Substitutions in a nanobody against a protochlorophyllide reductase subunit B-like domain

Target sequence: MKWQDESAQLLDELMKPLPVFVRPMAKKSIKSKVEQVAQQAGAEEVNKDHVVRGYIMAAPDKSRAVTALEANQIDLSPYADLLK

Starting nanobody: QVQLVESGGGLVQAGGSLRLSCAASGRTSSILRMGWFRQAPGKEREFVAAIEWTEGDTYYADSVKGRFTISRDNAKNTVYLQMNSLKPEDTAVYYCAALTPRPGRTGFDNFEIYWGQGTQVTVSS

Predicted structure:
Amino acid sequence: MKWQDESAQLLDELMKPLPVFVRPMAKKSIKSKVEQVAQQAGAEEVNKDHVVRGYIMAAPDKSRAVTALEANQIDLSPYADLLK
Amino acid sequence: QVQLVESGGGLVQAGGSLRLSCAASGRTSSILRMGWFRQAPGKEREFVAAIEWTEGDTYYADSVKGRFTISRDNAKNTVYLQMNSLKPEDTAVYYCAALTPRPGRTGFDNFEIYWGQGTQVTVSS
């Protein structure tokens, strides 16, 4: 599935806080969820909204997800229902 | 539980080679990834190389790319690190690591890491 450049960049930035040993497995898991979100929305390309949604859905801890997204200057107001 | 035993460390001259081995035992069927880390005196433990257990994809720290090769023997539950063109800055204790899923947990960072005891590699000038 095709990814916009800024969406791929965001995913890479979200991986940086993770230990290097786990990062590739975490990236693969999140990428799979993100593409699933994009496909269910009928999109032809993955955009940043899909990345944020898939990341939140895959996260084991919503508060850590919030911290990482805020560090990347993501406005979380559209995602309040996913963060409850 | 997974137990890891390293071997193959030693003293070698700069430009030389060593091959490290790490044998895994215990609940090895859950291993997703194995790899090597190293720790020099006064420094933090740093990533060296890793291999995906099933798919065989490999990953290397930039400082070792082109000089080190990680490989595996799934039948023996063993991972190897071939270290060529060794430099004094490669001197460290080398630790084997195994990545496994945490039972009953989900999410992208719910993993356990098991560590070996370490094997010393010393590279003389």

The target was a Bacillales protein containing a light-independent protochlorophyllide reductase subunit B-like C-terminal domain. The site took in target Leu18 to Ile30 and Tyr55 to Ala65, both partly helical and partly loop. All structures and binding outcomes here came from computer prediction, and none was measured. Numbering runs sequentially along each chain and follows no antibody scheme. Each mutant was built on and compared with the working design, meaning the best one so far.

The first mutant was Arg33Leu in CDR1. The starting nanobody had no reliable placement on the target, so Arg33 had no contacts to assign. Predicted binding improved greatly, and this became the working design. Leu33 rested against target Phe21, Pro24 and Met25, a nonpolar patch that probably accepted leucine much more readily than a long, charged arginine.

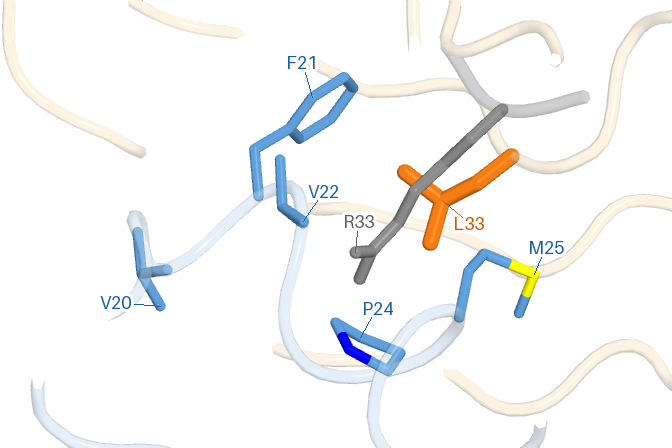
Arg33Leu near target Phe21, Pro24 and Met25, with the old side chain gray, the new one orange and target residues blue. Each close-up shows one of several predicted models, with close polar atoms joined by dashes; the text follows the consensus of the predictions, so the two can differ.

Next came Leu32Ile + Gly35Ala + Tyr59Phe + Leu99Gln. Leu32 had touched target Met25, Gly35 had grazed Phe21, Tyr59 had lain against Pro24, and Leu99 in CDR3 had met Phe21, Val22 and Met25. Predicted affinity was far lower, with no dependable docking. A polar glutamine on the hydrophobic patch was a plausible cause, though the substitutions could not be separated.

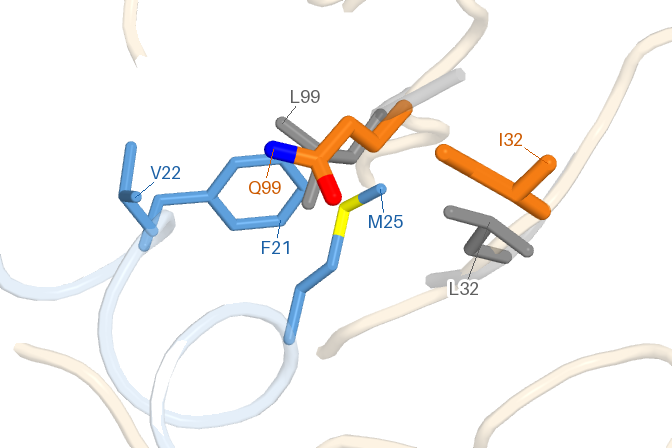
Leu99Gln and Leu32Ile beside target Phe21, Val22 and Met25.

Leu33Ala + Thr106Gly + Phe108Ser + Asp109Glu altered Leu33 and part of CDR3. Thr106 had brushed target Pro60, while Asp109 had touched Leu18 and formed a salt bridge with Arg64. Phe108 had sat among target Leu18, Ala26, Ile30, Tyr55, Ala58, Ala59 and Pro60, with a backbone hydrogen bond to Ala58. The modelled interface deteriorated sharply, leaving no clear binding mode. Shrinking both Leu33 and Phe108 likely removed too much nonpolar packing.

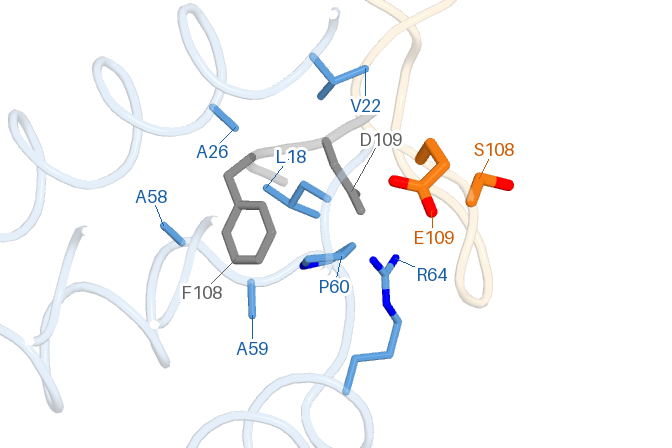
Phe108Ser and Asp109Glu, overlaid on the earlier pose, near target Leu18, Ala26, Ala58 and Arg64.

Arg102Lys + Asp109Gln + Phe111Met lay wholly in CDR3. Arg102 had no lasting contact, Asp109 paired with target Arg64, and Phe111 leaned on Val22 and Met25. Predicted binding improved, and all three substitutions were kept. Gln109 lay along target Ala59, Pro60, Asp61 and Arg64 and hydrogen bonded to the Asp61 backbone. Met111 only skimmed Val22 and Met25, and Lys102 stayed free. Framework Phe37 gained target Val20, while Leu33 left Pro24, Glu55 lost a salt bridge to Lys28, and Phe108 lost its hydrogen bond. A neutral amide may have suited the loop around target Asp61 better than an acid, though it was not tested alone.

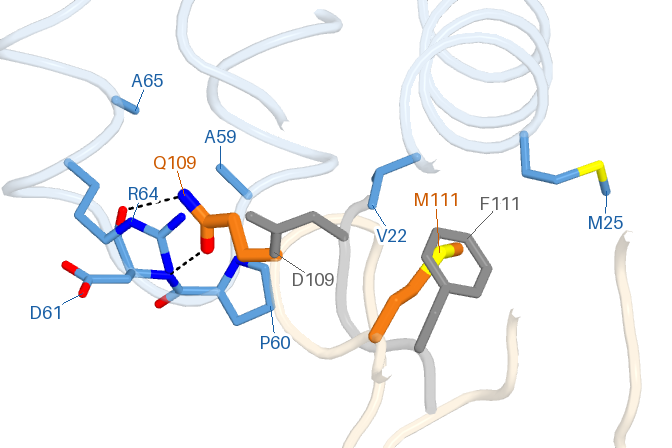
Asp109Gln and Phe111Met with target Val22, Met25, Pro60, Asp61 and Arg64.

Arg105Lys + Gln109Asp + Met111Phe changed the noncontacting Arg105, Gln109 on the target's Asp61 loop, and Met111 at the edge of Val22 and Met25. This mutant was expected to be a weaker binder. The salt bridge to target Arg64 returned, as did the earlier contacts of Phe111, Leu33 and Phe108, but the Asp61 hydrogen bond and the Phe37 contact with Val20 disappeared. The regained contacts apparently did not make up for those lost.

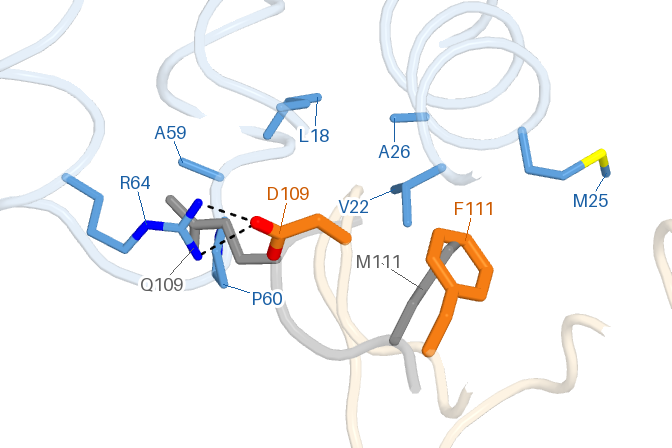
Gln109Asp and Met111Phe with target Leu18, Val22, Met25 and Arg64.

Gly107Gln replaced a CDR3 glycine that lightly touched target Ala58 and Pro60. Predicted affinity fell steeply, and the nanobody no longer docked convincingly. There may have been no room for a side chain, or the loop may have needed a backbone conformation that glycine adopts most easily.

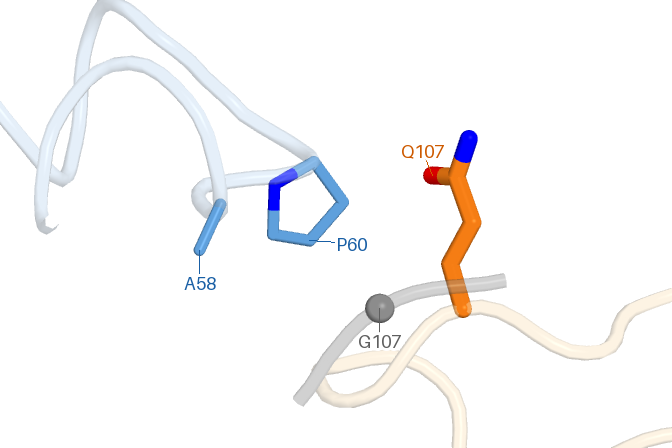
Gly107Gln beside target Ala58 and Pro60.

Leu33Ile swapped the leucine on target Phe21 and Met25 for its isomer. Predicted binding was greatly reduced. Ile33 touched both residues and also Pro24, but Phe37 came off target Val20 and Leu99 off Met25. Branching next to the backbone probably shifted the neighboring packing, suggesting that shape mattered here as well as hydrophobicity.

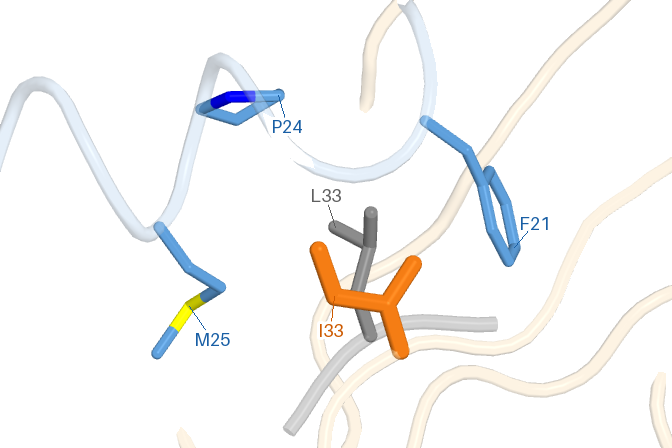
Leu33Ile against target Phe21, Pro24 and Met25.

In Ala98Gly + Leu99Phe + Gly107Thr, Ala98 had just reached target Phe21, Leu99 had covered Phe21, Val22 and Met25, and Gly107 had bordered Ala58 and Pro60. A much weaker binder was predicted, with no settled position. Losing Gly107 could have been enough, so this said little about phenylalanine at 99.

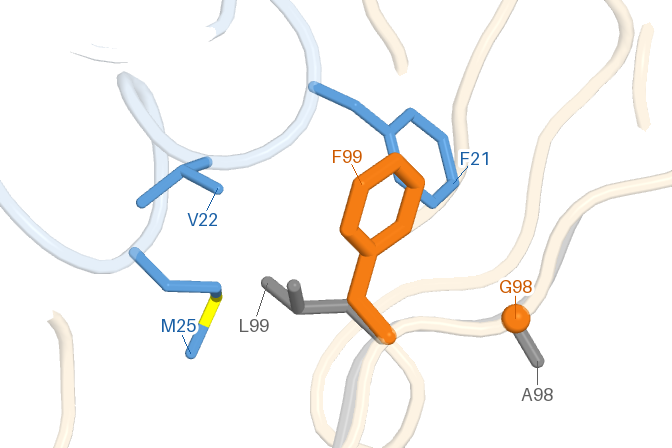
Leu99Phe and Ala98Gly, overlaid on the earlier pose, near target Phe21, Val22 and Met25.

Leu33Ser + Thr100Val + Gln109Glu + Glu112Arg changed the leucine on target Phe21 and Met25, the glutamine bonded to Asp61, and two residues without stable contacts. The modelled interface deteriorated badly, and no reliable complex emerged. Serine was presumably too small and polar for the patch, and glutamate could not donate glutamine's side-chain hydrogen bond.

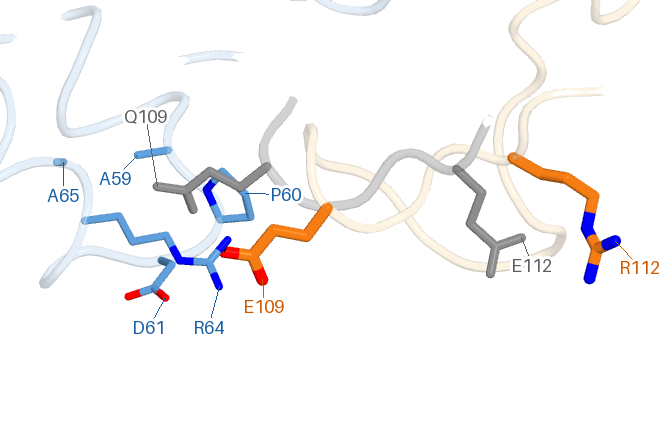
Gln109Glu and Glu112Arg with target Pro60, Asp61 and Arg64.

Met34Phe + Gly35Val + Thr106Leu + Met111Leu involved only glancing contacts: Met34 and Gly35 with target Phe21, Thr106 with Pro60, and Met111 with Val22 and Met25. Predicted affinity was much lower, and the placement became uncertain. The old contacts did not explain this, although added bulk at 34 and 35 might have disturbed the nanobody's core or crowded target Phe21.

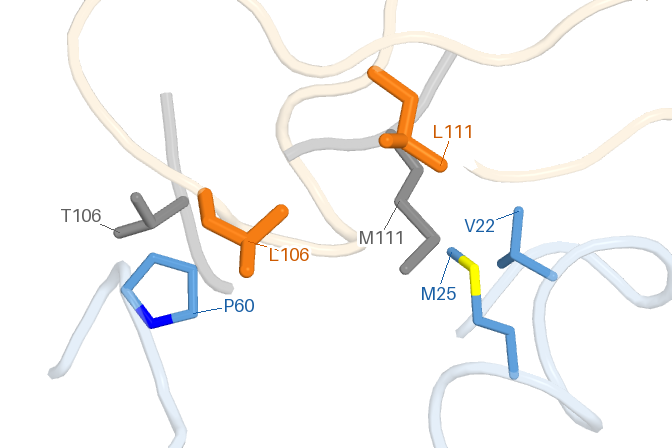
Thr106Leu and Met111Leu near target Val22, Met25 and Pro60.

In Asp57Lys + Gly107Arg + Asn110Asp, Asp57 of CDR2 had formed a salt bridge with target Lys28, Gly107 had skirted Ala58 and Pro60, and Asn110 had grazed Pro60. Predicted binding dropped heavily, with no credible docking. Lys57 would likely have repelled target Lys28, and Gly107 was again missing.

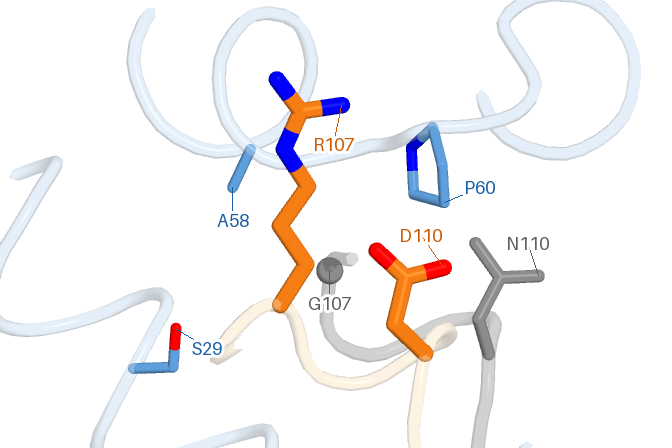
Gly107Arg and Asn110Asp near target Ser29, Ala58 and Pro60.

Thr54Ile + Gln109Glu + Met111Phe + Glu112Lys replaced Gln109 on the target's Asp61 loop, Met111 beside Val22 and Met25, and the noncontacting Thr54 and Glu112. The mutant was expected to bind far more weakly. Glu109 touched target Leu18 and Pro60 and paired with Arg64, while Phe111 covered Val22, Met25 and Ala26. Leu33 regained Pro24 and Glu55 regained Lys28, and positions 54 and 112 stayed free. Once more, an acid at 109 came with loss of the Asp61 bond and the Phe37 contact with Val20, which may have outweighed the gains.

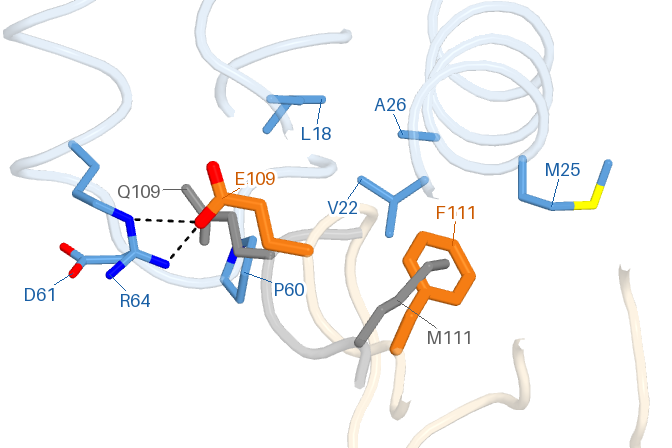
Gln109Glu and Met111Phe with target Leu18, Val22, Met25 and Arg64.

Tyr59Phe removed the hydroxyl from the CDR2 ring lying on target Pro24. Predicted affinity was lower. Phe59 still met Pro24, and Glu55 gained a salt bridge to target Lys28, so the contacts offered no explanation.

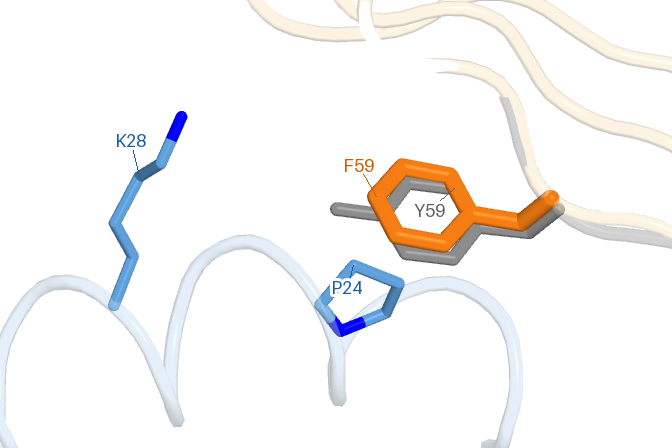
Tyr59Phe near target Pro24 and Lys28.

Leu33Glu + Thr54Ile + Phe108Ser + Asn110Asp replaced Leu33 on target Phe21 and Met25, Phe108 in its nonpolar pocket, Asn110 beside Pro60 and the free Thr54. The modelled interface deteriorated severely, and the nanobody docked differently. Glu33 touched target Pro19, Val20 and Phe21 and hydrogen bonded to the backbone of the latter two, while the other new residues made no lasting contact. Those polar bonds were probably poor compensation for the lost hydrophobic packing.

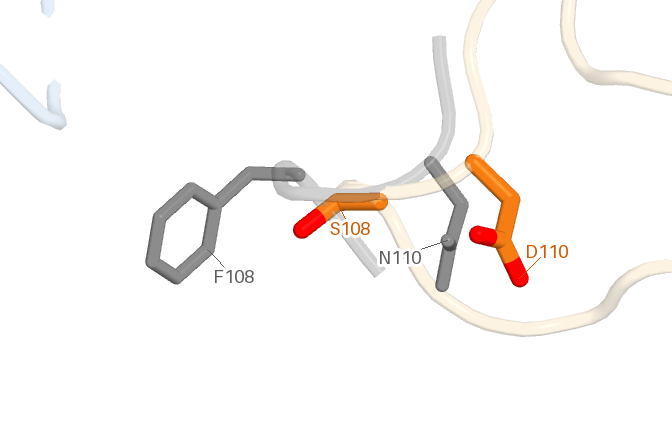
Phe108Ser and Asn110Asp with the earlier nanobody superimposed on the mutant, and no target residue near enough to draw.

Leu32Tyr + Leu33Val + Ala98Asn + Leu99Arg changed residues that had all touched the target patch of Phe21, Val22 and Met25, Ala98 only lightly. Predicted binding was far poorer, without a trustworthy placement. Arginine brought charge to a greasy surface, and valine shared isoleucine's branching, so either could have contributed.

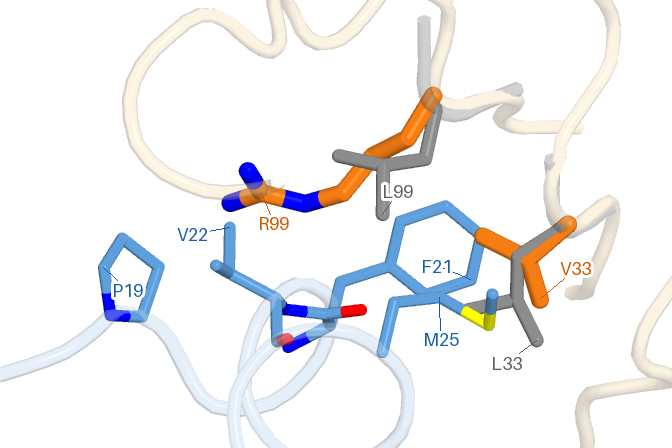
Leu99Arg and Leu33Val, overlaid on the earlier pose, near target Phe21, Val22 and Met25.

Arg105Lys + Gln109Asp + Glu112Asp paired conservative changes at two noncontacting positions with replacement of the glutamine bonded to target Asp61. Predicted affinity was much lower. Lys105 and Asp112 stayed free, Asp109 met target Pro60 and Arg64, and Phe37 again lost Val20. Since Met111 remained this time, the acid at 109 looked the likelier cause of that recurring loss.

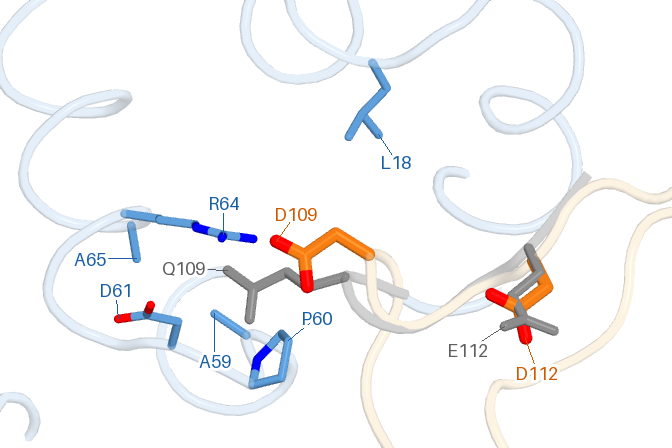
Gln109Asp and Glu112Asp with target Pro60, Asp61 and Arg64.

Leu32Lys + Gly35Gln + Leu99Met + Phe108Tyr altered three residues facing the target's Phe21 and Met25 patch, along with the ring enclosed by Leu18, Ala26, Ile30 and their neighbors. The mutant was expected to be a far weaker binder and found no consistent position. Putting polar groups into both hydrophobic regions was probably costly, though no single substitution could be blamed.

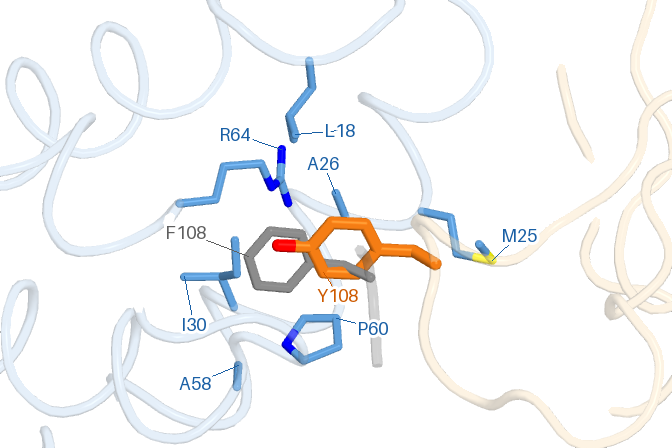
Phe108Tyr among target Leu18, Ala26, Ile30 and Ala58.

In Arg105Lys + Asn110Tyr + Met111Tyr + Glu112Lys, Arg105 and Glu112 had no stable contacts, Asn110 had grazed target Pro60, and Met111 had skimmed Val22 and Met25. The modelled interface improved, and this became the working design. Tyr110 rested on target Pro60 and Tyr111 on Pro19 and Val22, while neither lysine engaged the target. Aromatic rings stack well on proline, so the tyrosines were the likely contributors, although neither was tested alone.

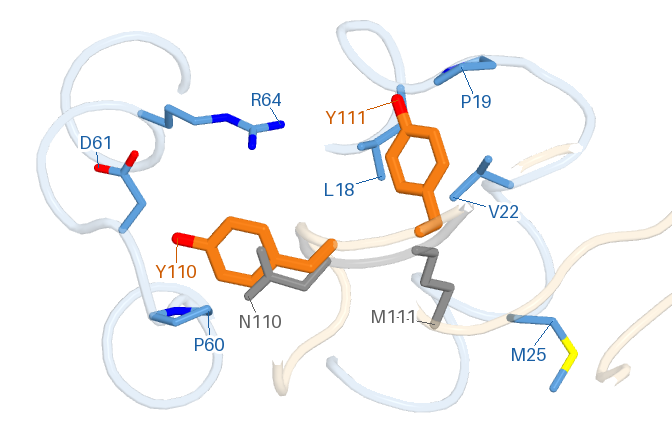
Met111Tyr and Asn110Tyr with target Pro19, Val22 and Pro60.

Tyr59Trp enlarged the ring on target Pro24. Predicted binding was reduced. Trp59 kept that contact, leaving the cause unclear, but tyrosine had now fared better than both a smaller and a larger aromatic.

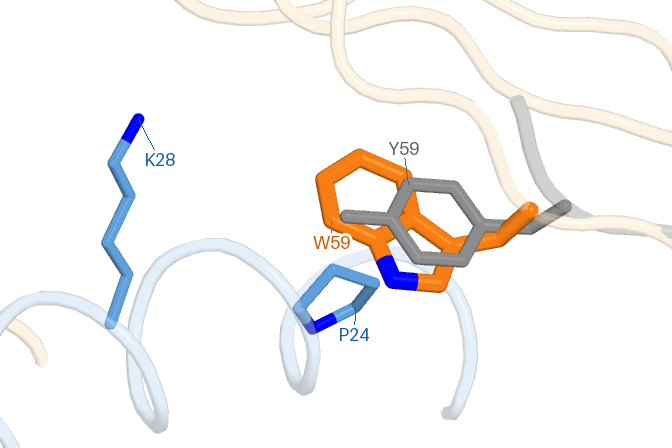
Tyr59Trp near target Pro24 and Lys28.

The best design overall carried Arg33Leu + Arg102Lys + Arg105Lys + Asp109Gln + Asn110Tyr + Phe111Tyr + Glu112Lys. It had a confidently modelled interface and far higher predicted affinity than the starting nanobody.

Final sequence: QVQLVESGGGLVQAGGSLRLSCAASGRTSSILLMGWFRQAPGKEREFVAAIEWTEGDTYYADSVKGRFTISRDNAKNTVYLQMNSLKPEDTAVYYCAALTPKPGKTGFQYYKIYWGQGTQVTVSS

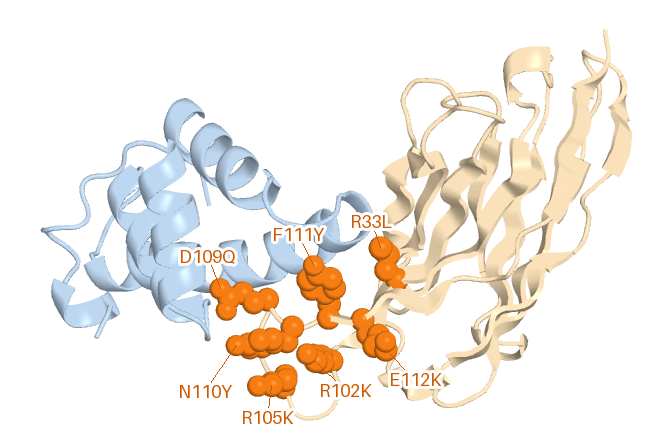
The whole final complex, with the target pale blue, the nanobody pale orange and side chains that differ from the start as orange spheres.

The predictions favored a binder that covered two nonpolar regions of this target. The patch from target Pro19 to Met25 was met by Leu32, Leu33, Phe37, Phe47, Ala50, Ala97, Leu99 and Ile113, with leucine specifically preferred at 33. The pocket lined by target Leu18, Ala26, Ile30, Tyr55, Ala58 and Ala59 held Phe108, best kept beside a glycine at 107. Around these, the favored arrangement put tyrosines at 59, 110 and 111 against target Pro24, Pro60 and Pro19 respectively, acidic Glu52, Glu55 and Asp57 around target Lys28, and a neutral Gln109 hydrogen bonding to the Asp61 backbone.

The predictions argued most directly against arginine or isoleucine at 33, glutamine in place of Gly107, and other aromatics at 59. Evidence from combined substitutions also disfavored small or polar replacements for the interface leucines and Phe108, added bulk at 35, a positive charge at 57, and an acid at 109, even when it formed a salt bridge with target Arg64.